The starting design is a 68-residue minibinder with three helices, set against a DNA-binding MarR family transcriptional regulator from Nocardioides.

Target sequence: MALVHTGDRLLALIDQALRHHRLSRAGREALAVLDGAGQPLSPTAIAERLIVTTASITSLLDTLERRGLVERRPDPTDRRRLLIVITQDGKAIVDQFLPEVVALQTAALATLTEPQRRQLVELLATVGATMTTLDADEVIRAVAPRGVPRRV

Starting design: MNAFFRNSLERLAKKLKEMEKDLEKQGNTIGASIIGRIYRKVKRKIKTKIFSSRELFLYQFIYAALNN

This is the structural model for those sequences.
Amino acid sequence: MALVHTGDRLLALIDQALRHHRLSRAGREALAVLDGAGQPLSPTAIAERLIVTTASITSLLDTLERRGLVERRPDPTDRRRLLIVITQDGKAIVDQFLPEVVALQTAALATLTEPQRRQLVELLATVGATMTTLDADEVIRAVAPRGVPRRV
Amino acid sequence: MNAFFRNSLERLAKKLKEMEKDLEKQGNTIGASIIGRIYRKVKRKIKTKIFSSRELFLYQFIYAALNN
């Protein structure tokens, strides 16, 4: 089983099913981050939470603002900066799609029993914990000696 | 914070604690420890409200898997 392939298929399923909201994945995630924070955020703070570049964040926020889903407001503590505020229309879209994402994920798991779903979570968490503490450079160094000159 | 998302995280935390206890009862101490760490991360995230896009997806998936 290709773990990466199954994950990509789940993300694609969600993207396709939610396309009626007319938002990219990054757009949905930006709105969810803003709504979850419950306060204005700088474009940089949003970008850091979305793992996107500042250039990409500018275009994304322009799109959201054009649709009336976010607003830019002056930062009262630093007039050189703007803060991003989610609008009521933006919150309304988040209220619609968050339950839809969970419903799609639940449906994708529907053929598994409850014990199998718990086991799936445990196994993925165990592998994830291993990767968090893994020294990849040490693992790679063990594959072949470094610095040994070739005779030819 | 969105009411659905906050309720989902609170229910997720409850389910993770139940799962940790079940794993301890089964003698799976390593599994229980790993689930316990996720539980504590979720509890912290409910307070701080600082989420990456990957964390949002991850917590929603775990909630969907453990729902009911």

Every structure and every change in binding described here is a computed prediction, with no measurement behind it.

The binder's third helix runs along a largely hydrophobic surface that includes target residues L10, L11, V102, L109 and V121. Its first and second helices meet the target helix bearing R118, E122 and A125, where binder D22 forms a salt bridge with target R118. The binder's N-terminal end lies beside target D35 and L98, and the loop leading into its third helix rests against target R49. Each variant is made from the current lead and compared with it, beginning with this design.

F61G is predicted to diminish affinity. In the binder's third helix, F61 lays its ring against target L10, Q105 and L109. Glycine keeps the backbone hydrogen bond to Q105 but gives up all of that packing, and a distant backbone bond between binder M1 and target D35 also disappears. The likely cost is an unfilled hydrophobic space, perhaps compounded by glycine's tendency to loosen a helix.

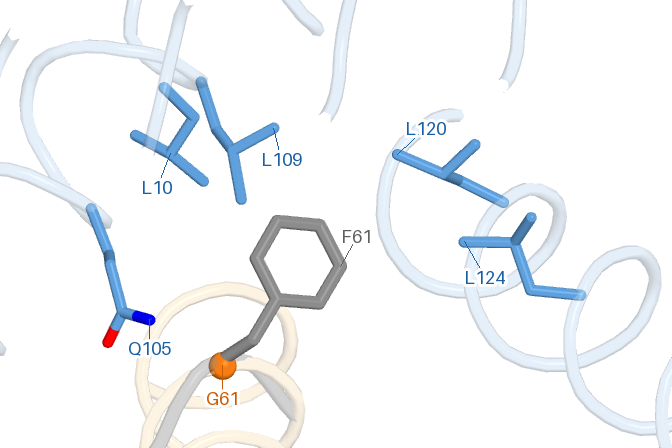
F61G beside target L10, Q105 and L109, with the old side chain in gray, the new residue in orange and the target's residues in blue. Dashes in these pictures mark polar contacts in a single prediction; a bond that most other predictions lack is treated as absent in the text.

When introduced into the starting design, S53H impairs modelled binding. At the beginning of the third helix, S53 touches target E29 and L50 and makes a backbone-to-backbone hydrogen bond with target R49. Histidine preserves all of these, although binder M1 loses its hold on target D35 and G36. The local contacts do not explain the decline, and serine stays.

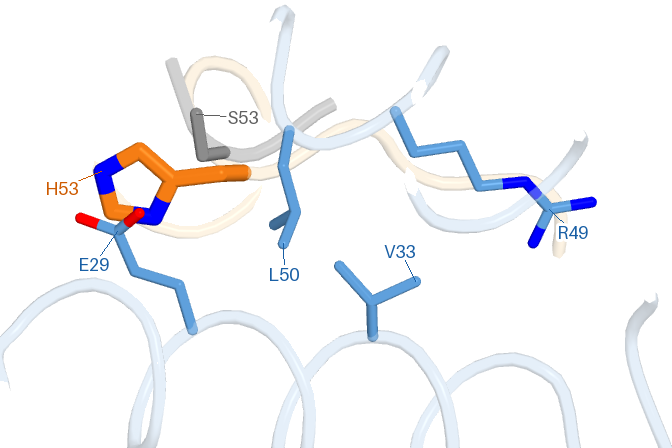
S53H with target E29, V33, R49 and L50.

Predicted binding after I62Y is greatly improved. Isoleucine and tyrosine both rest on target V121 from the third helix. Elsewhere, binder F57 gains contact with target I14, while binder M1 loses its backbone bond to target D35 and binder F5 leaves target L98. A broad aromatic ring may cover the nonpolar surface around V121 better than a compact, branched side chain, though the contacts alone hardly account for so large a gain. This variant becomes the current lead.

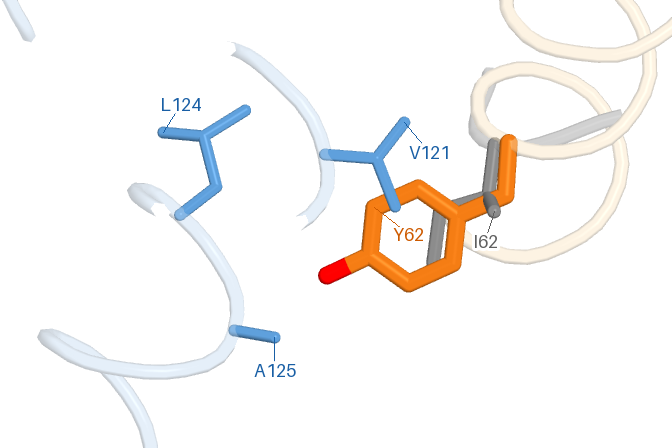
I62Y with target V121, L124 and A125.

For Q60V+Y62V, the model expects binding to fall sharply. Both positions are in the third helix. V60 keeps the glutamine's contact with target V102 and adds V101, and V62 still touches target V121. However, binder I38 parts from target A125, and binder F61 from target L120. Losing the ring at position 62 is a plausible cause, given the result of I62Y, but the two substitutions cannot be separated here. Neither is kept.

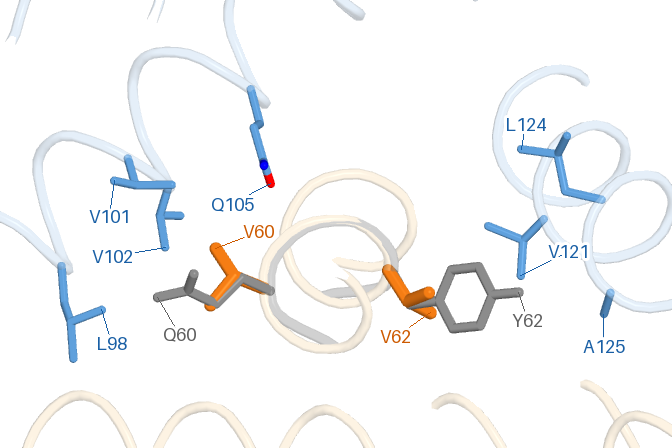
Q60V+Y62V with target V101, V102, V121 and A125.

S52A+L66Q appears in the model to diminish affinity severely. In the current lead, loop residue S52 lies against target R49, and L66, late in the third helix, covers target R118 and V121. The variant cannot be placed reliably on the target, so its contacts are unknown. A polar amide may be a poor replacement for leucine against V121, or the loop may depend on its serine. The pair is discarded.

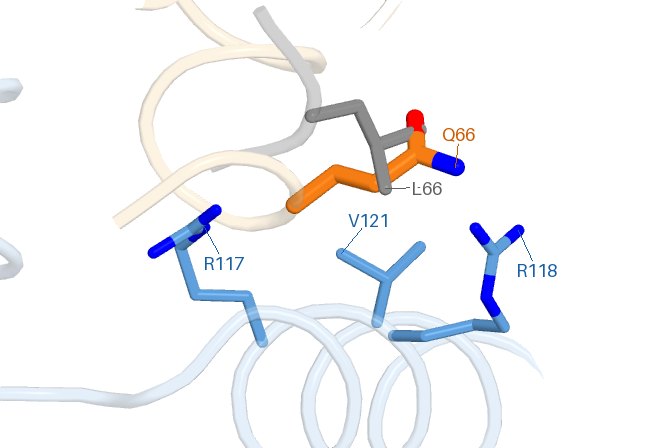
L66Q with target R117, R118 and V121.

Introducing K49Y+F57I impairs predicted binding. The binder's loop residue K49 sits against target A37, whereas tyrosine only grazes G36 and A37. In the third helix, F57 reaches a hydrophobic cluster of target L10, L11 and I14; isoleucine loses that cluster and merely brushes target Q105. The shorter side chain probably cannot span the gap, although the loop substitution may share the blame. The current lead is unchanged.

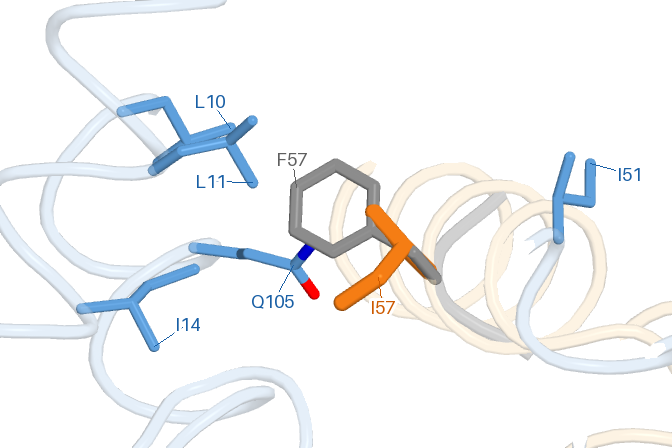
F57I with target L10, L11, I14 and Q105.

After S52F, computed binding is greatly reduced. The small loop serine normally nestles against target R49, and with phenylalanine in its place the model finds no dependable arrangement for the complex. A bulky ring may not fit at the entrance to the third helix. Alternatively, the serine hydroxyl may help organize that turn, which would also be consistent with the earlier variant containing S52A. S52 is retained.

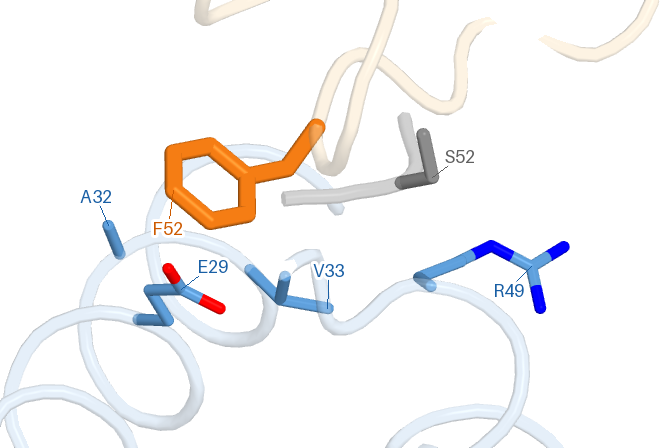
S52F with target E29, A32, V33 and R49.

For N2S+N68Q, the model expects binding to hold. The substitutions lie at opposite ends of the binder. S2 keeps the backbone hydrogen bond to target D35 but lacks the asparagine's bond to target D95 and its contact with L98. Q68 still touches target T106, without the backbone bond that N68 makes to target R117. Binder M1 and F5 regain their contacts with target D35 and L98, respectively, which may offset these losses. The pair is not carried forward.

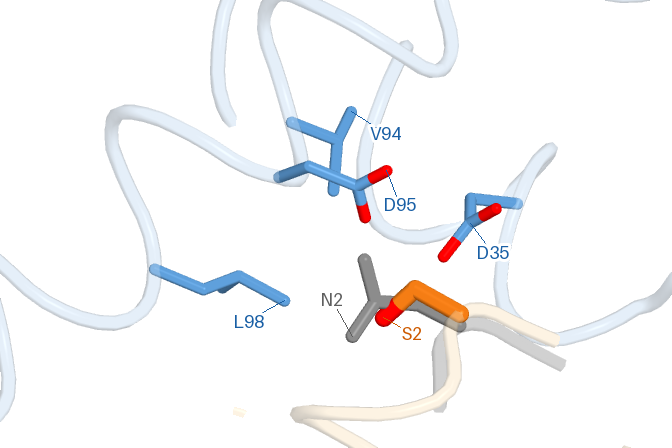
N2S with target D35, V94, D95 and L98.

A64L is predicted to diminish affinity greatly. From the third helix, A64 presents only a methyl group to target Q105. Leucine touches target V102 as well, but the binder's N-terminal end loosens: N2 loses its backbone bond to target D35, and both N2 and F4 leave target L98. The larger side chain probably acts as a wedge where the two proteins approach closely, gaining a local contact at the expense of the overall fit. Alanine stays.

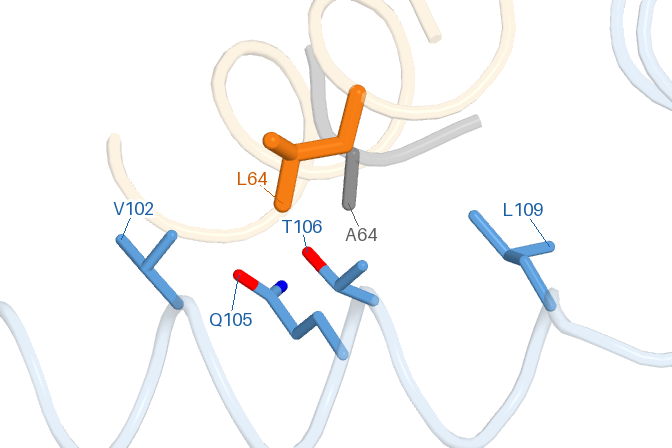
A64L with target V102, Q105, T106 and L109.

When introduced into the current lead, I34A+N68Q improves predicted binding. In the second helix, alanine keeps the isoleucine's contacts with target A125 and T126 but no longer reaches A129. At the C-terminus, Q68 trades the backbone bond to target R117 for a hydrogen bond to the backbone of target T106, and lies against both residues. Binder M19 also gains contact with target R118. A smaller residue at 34 might let the helices settle together, and a longer one at 68 might secure the tail, but this variant alone cannot tell which matters. Both substitutions enter the current lead, joining Y62.

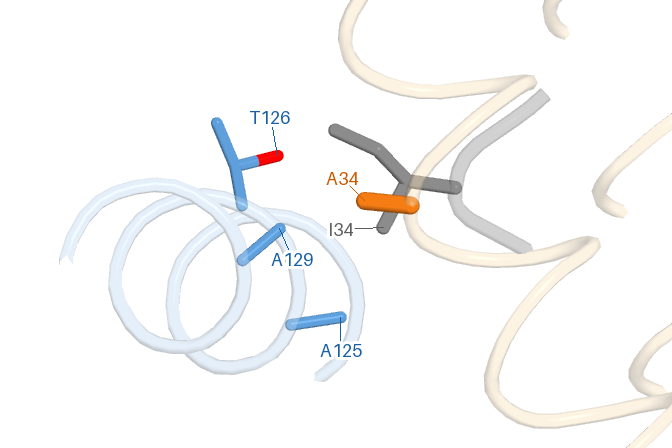
I34A with target A125, T126 and A129.

Modelled binding after S53G is essentially unchanged. Glycine gives up the serine's contact with target E29 but preserves the backbone-to-backbone hydrogen bond with target R49, which needs no side chain. Taken with S53H, this suggests that the start of the third helix gains little from its side chain and accommodates a small residue more readily than a large one. The current lead keeps S53.

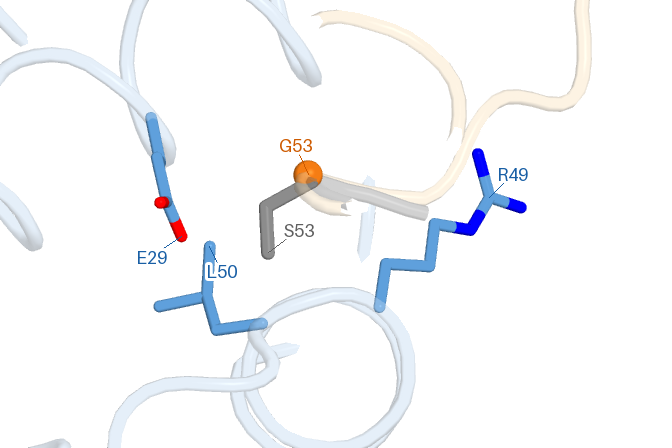
S53G with target E29, R49 and L50.

For N2S+F61I, the model expects binding to fall. S2 again lets go of target D95 and L98, while binder M1 recovers its backbone bond to target D35. In the current lead, F61 reaches target L10, Q105, L109 and L120. Isoleucine touches only L10 and Q105, and the backbone bond to Q105 is lost. Since N2S was tolerated in an earlier pairing, incomplete filling of this leucine-lined pocket is the likelier cause. Neither substitution is adopted.

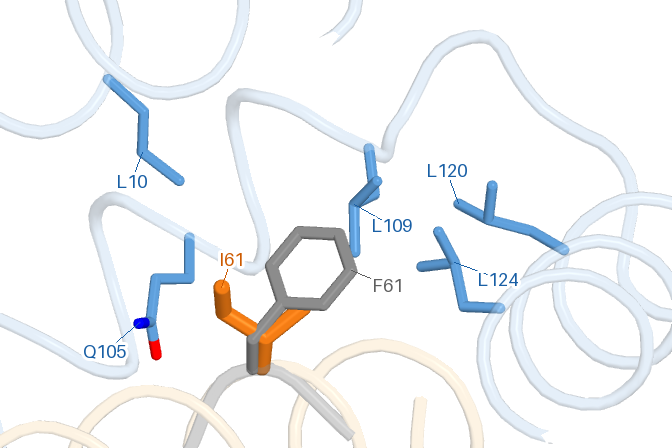
F61I with target L10, Q105, L109 and L120.

A34I+F61M seems to diminish predicted affinity. Returning isoleucine to the second helix restores the contact with target A129, while binder M19 parts from target E122. Methionine at 61 reaches target L10, Q105 and L109, but misses L120 and lacks the backbone bond to Q105. A flexible chain may fill the pocket less well than a flat ring, although reversing I34A could also contribute. A34 and F61 remain.

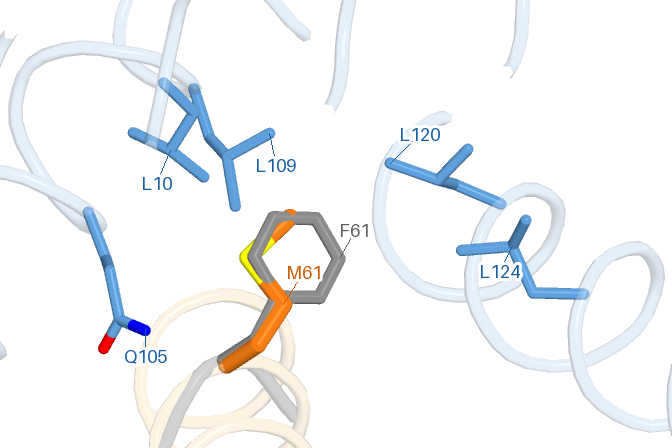
F61M with target L10, Q105, L109 and L120.

When introduced alone, F61Q severely impairs computed binding. Glutamine still touches target L10 and Q105 and keeps the backbone bond to Q105, but loses L109 and L120. It also brings a polar amide into a mostly nonpolar pocket, where shedding water is probably poorly repaid. Every replacement tried at 61 lacks some of the ring's hydrophobic contacts, which suggests that both size and nonpolar character matter here. The variant is discarded.

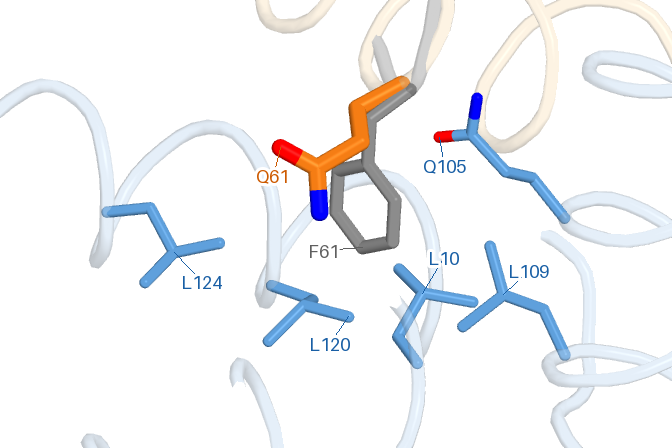
F61Q with target L10, Q105, L109 and L120.

After N2S on its own, predicted binding is about the same. In the binder's N-terminal loop, serine retains the backbone bond to target D35 and forfeits the hydrogen bond to D95 and the contact with L98. Binder M1 once more bonds to the backbone of target D35. A hydrogen bond at the rim of an interface competes with water, which may be why this one is dispensable. The current lead keeps N2.

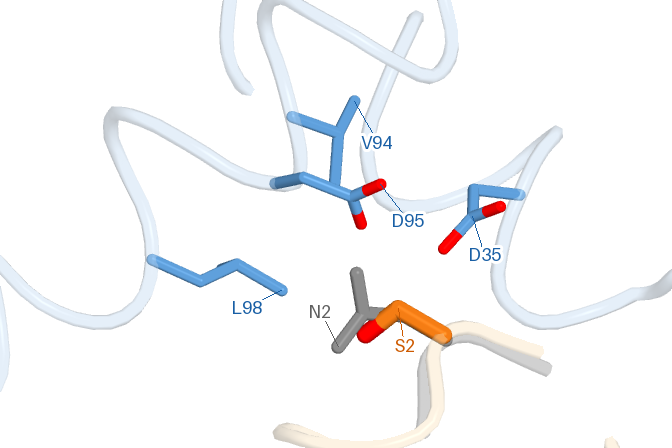
N2S with target D35, D95 and L98.

For F4P, the model expects binding to fall. Near the beginning of the first helix, F4 covers a hydrophobic patch formed by target L98, P99 and V102. Proline makes no lasting contact with the target, and nearby binder N2 loses both its backbone bond to target D35 and its contact with L98. Uncovering the patch probably accounts for the decline, and proline's constrained backbone may also redirect the N-terminus. F4 is retained.

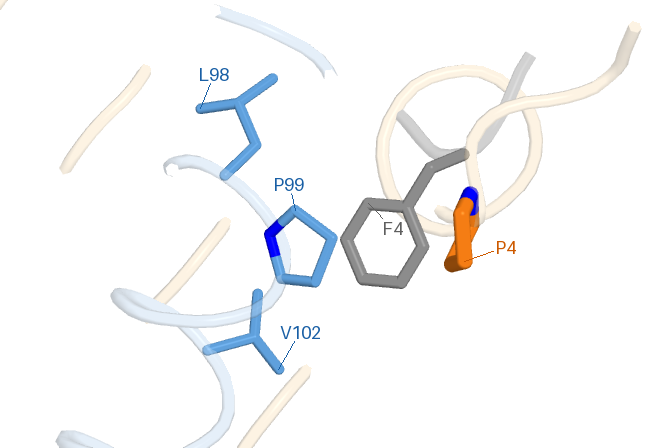
F4P with target L98, P99 and V102.

Q68N is predicted to leave affinity intact. The binder's terminal glutamine lies against target T106 and R117 and bonds to the backbone of T106. Asparagine gives up that packing but makes its own hydrogen bond to T106 and a backbone bond to R117. Either amide appears to serve, which points to I34A as the likelier source of the gain from I34A+N68Q. Q68 stays.

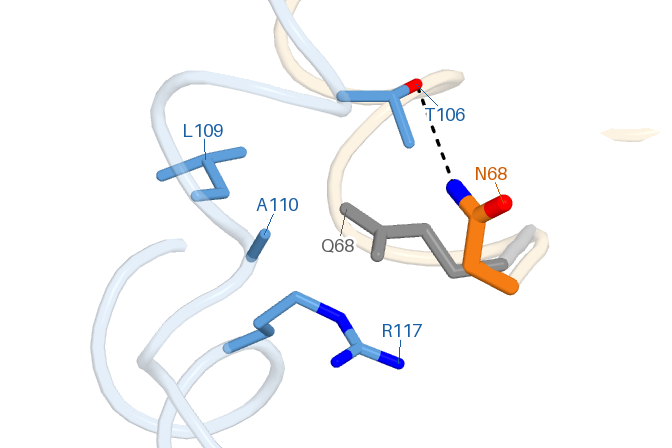
Q68N with target T106, L109, A110 and R117.

The best design of the series carries I34A+I62Y+N68Q. It is predicted to bind far better than the starting design, and its interface is modelled with confidence.

Final design: MNAFFRNSLERLAKKLKEMEKDLEKQGNTIGASAIGRIYRKVKRKIKTKIFSSRELFLYQFYYAALNQ

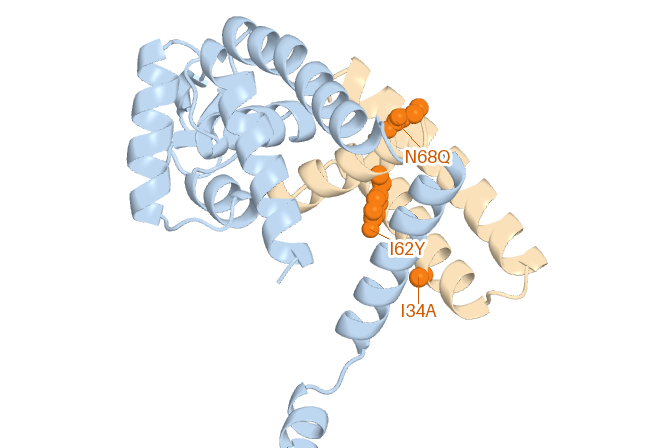
The final complex, with the target in pale blue, the binder in pale orange and the side chains from I34A+I62Y+N68Q as orange spheres.

For this target, the predictions favor a binder whose third helix presents aromatic side chains to the hydrophobic surface. The clearest cases are F61, among target L10, L109 and L120, and Y62, which lies on target V121 and L124 in the final design. In the first helix, F4 supplies another ring over target L98, P99 and V102. Binder F57 against target L10 and L11, and binder L66 against target R118 and V121, also appear worth keeping, although each was changed only as part of a pair.

Around these anchors the predictions favor small residues: alanine at 64, probably alanine at 34, serine at 52, and serine or glycine at 53. The binder's ends are more permissive, accepting asparagine or serine at 2 and either amide at 68. The predictions weigh against smaller or polar replacements for the aromatic anchors, proline at 4, and added bulk at 52, 53 or 64.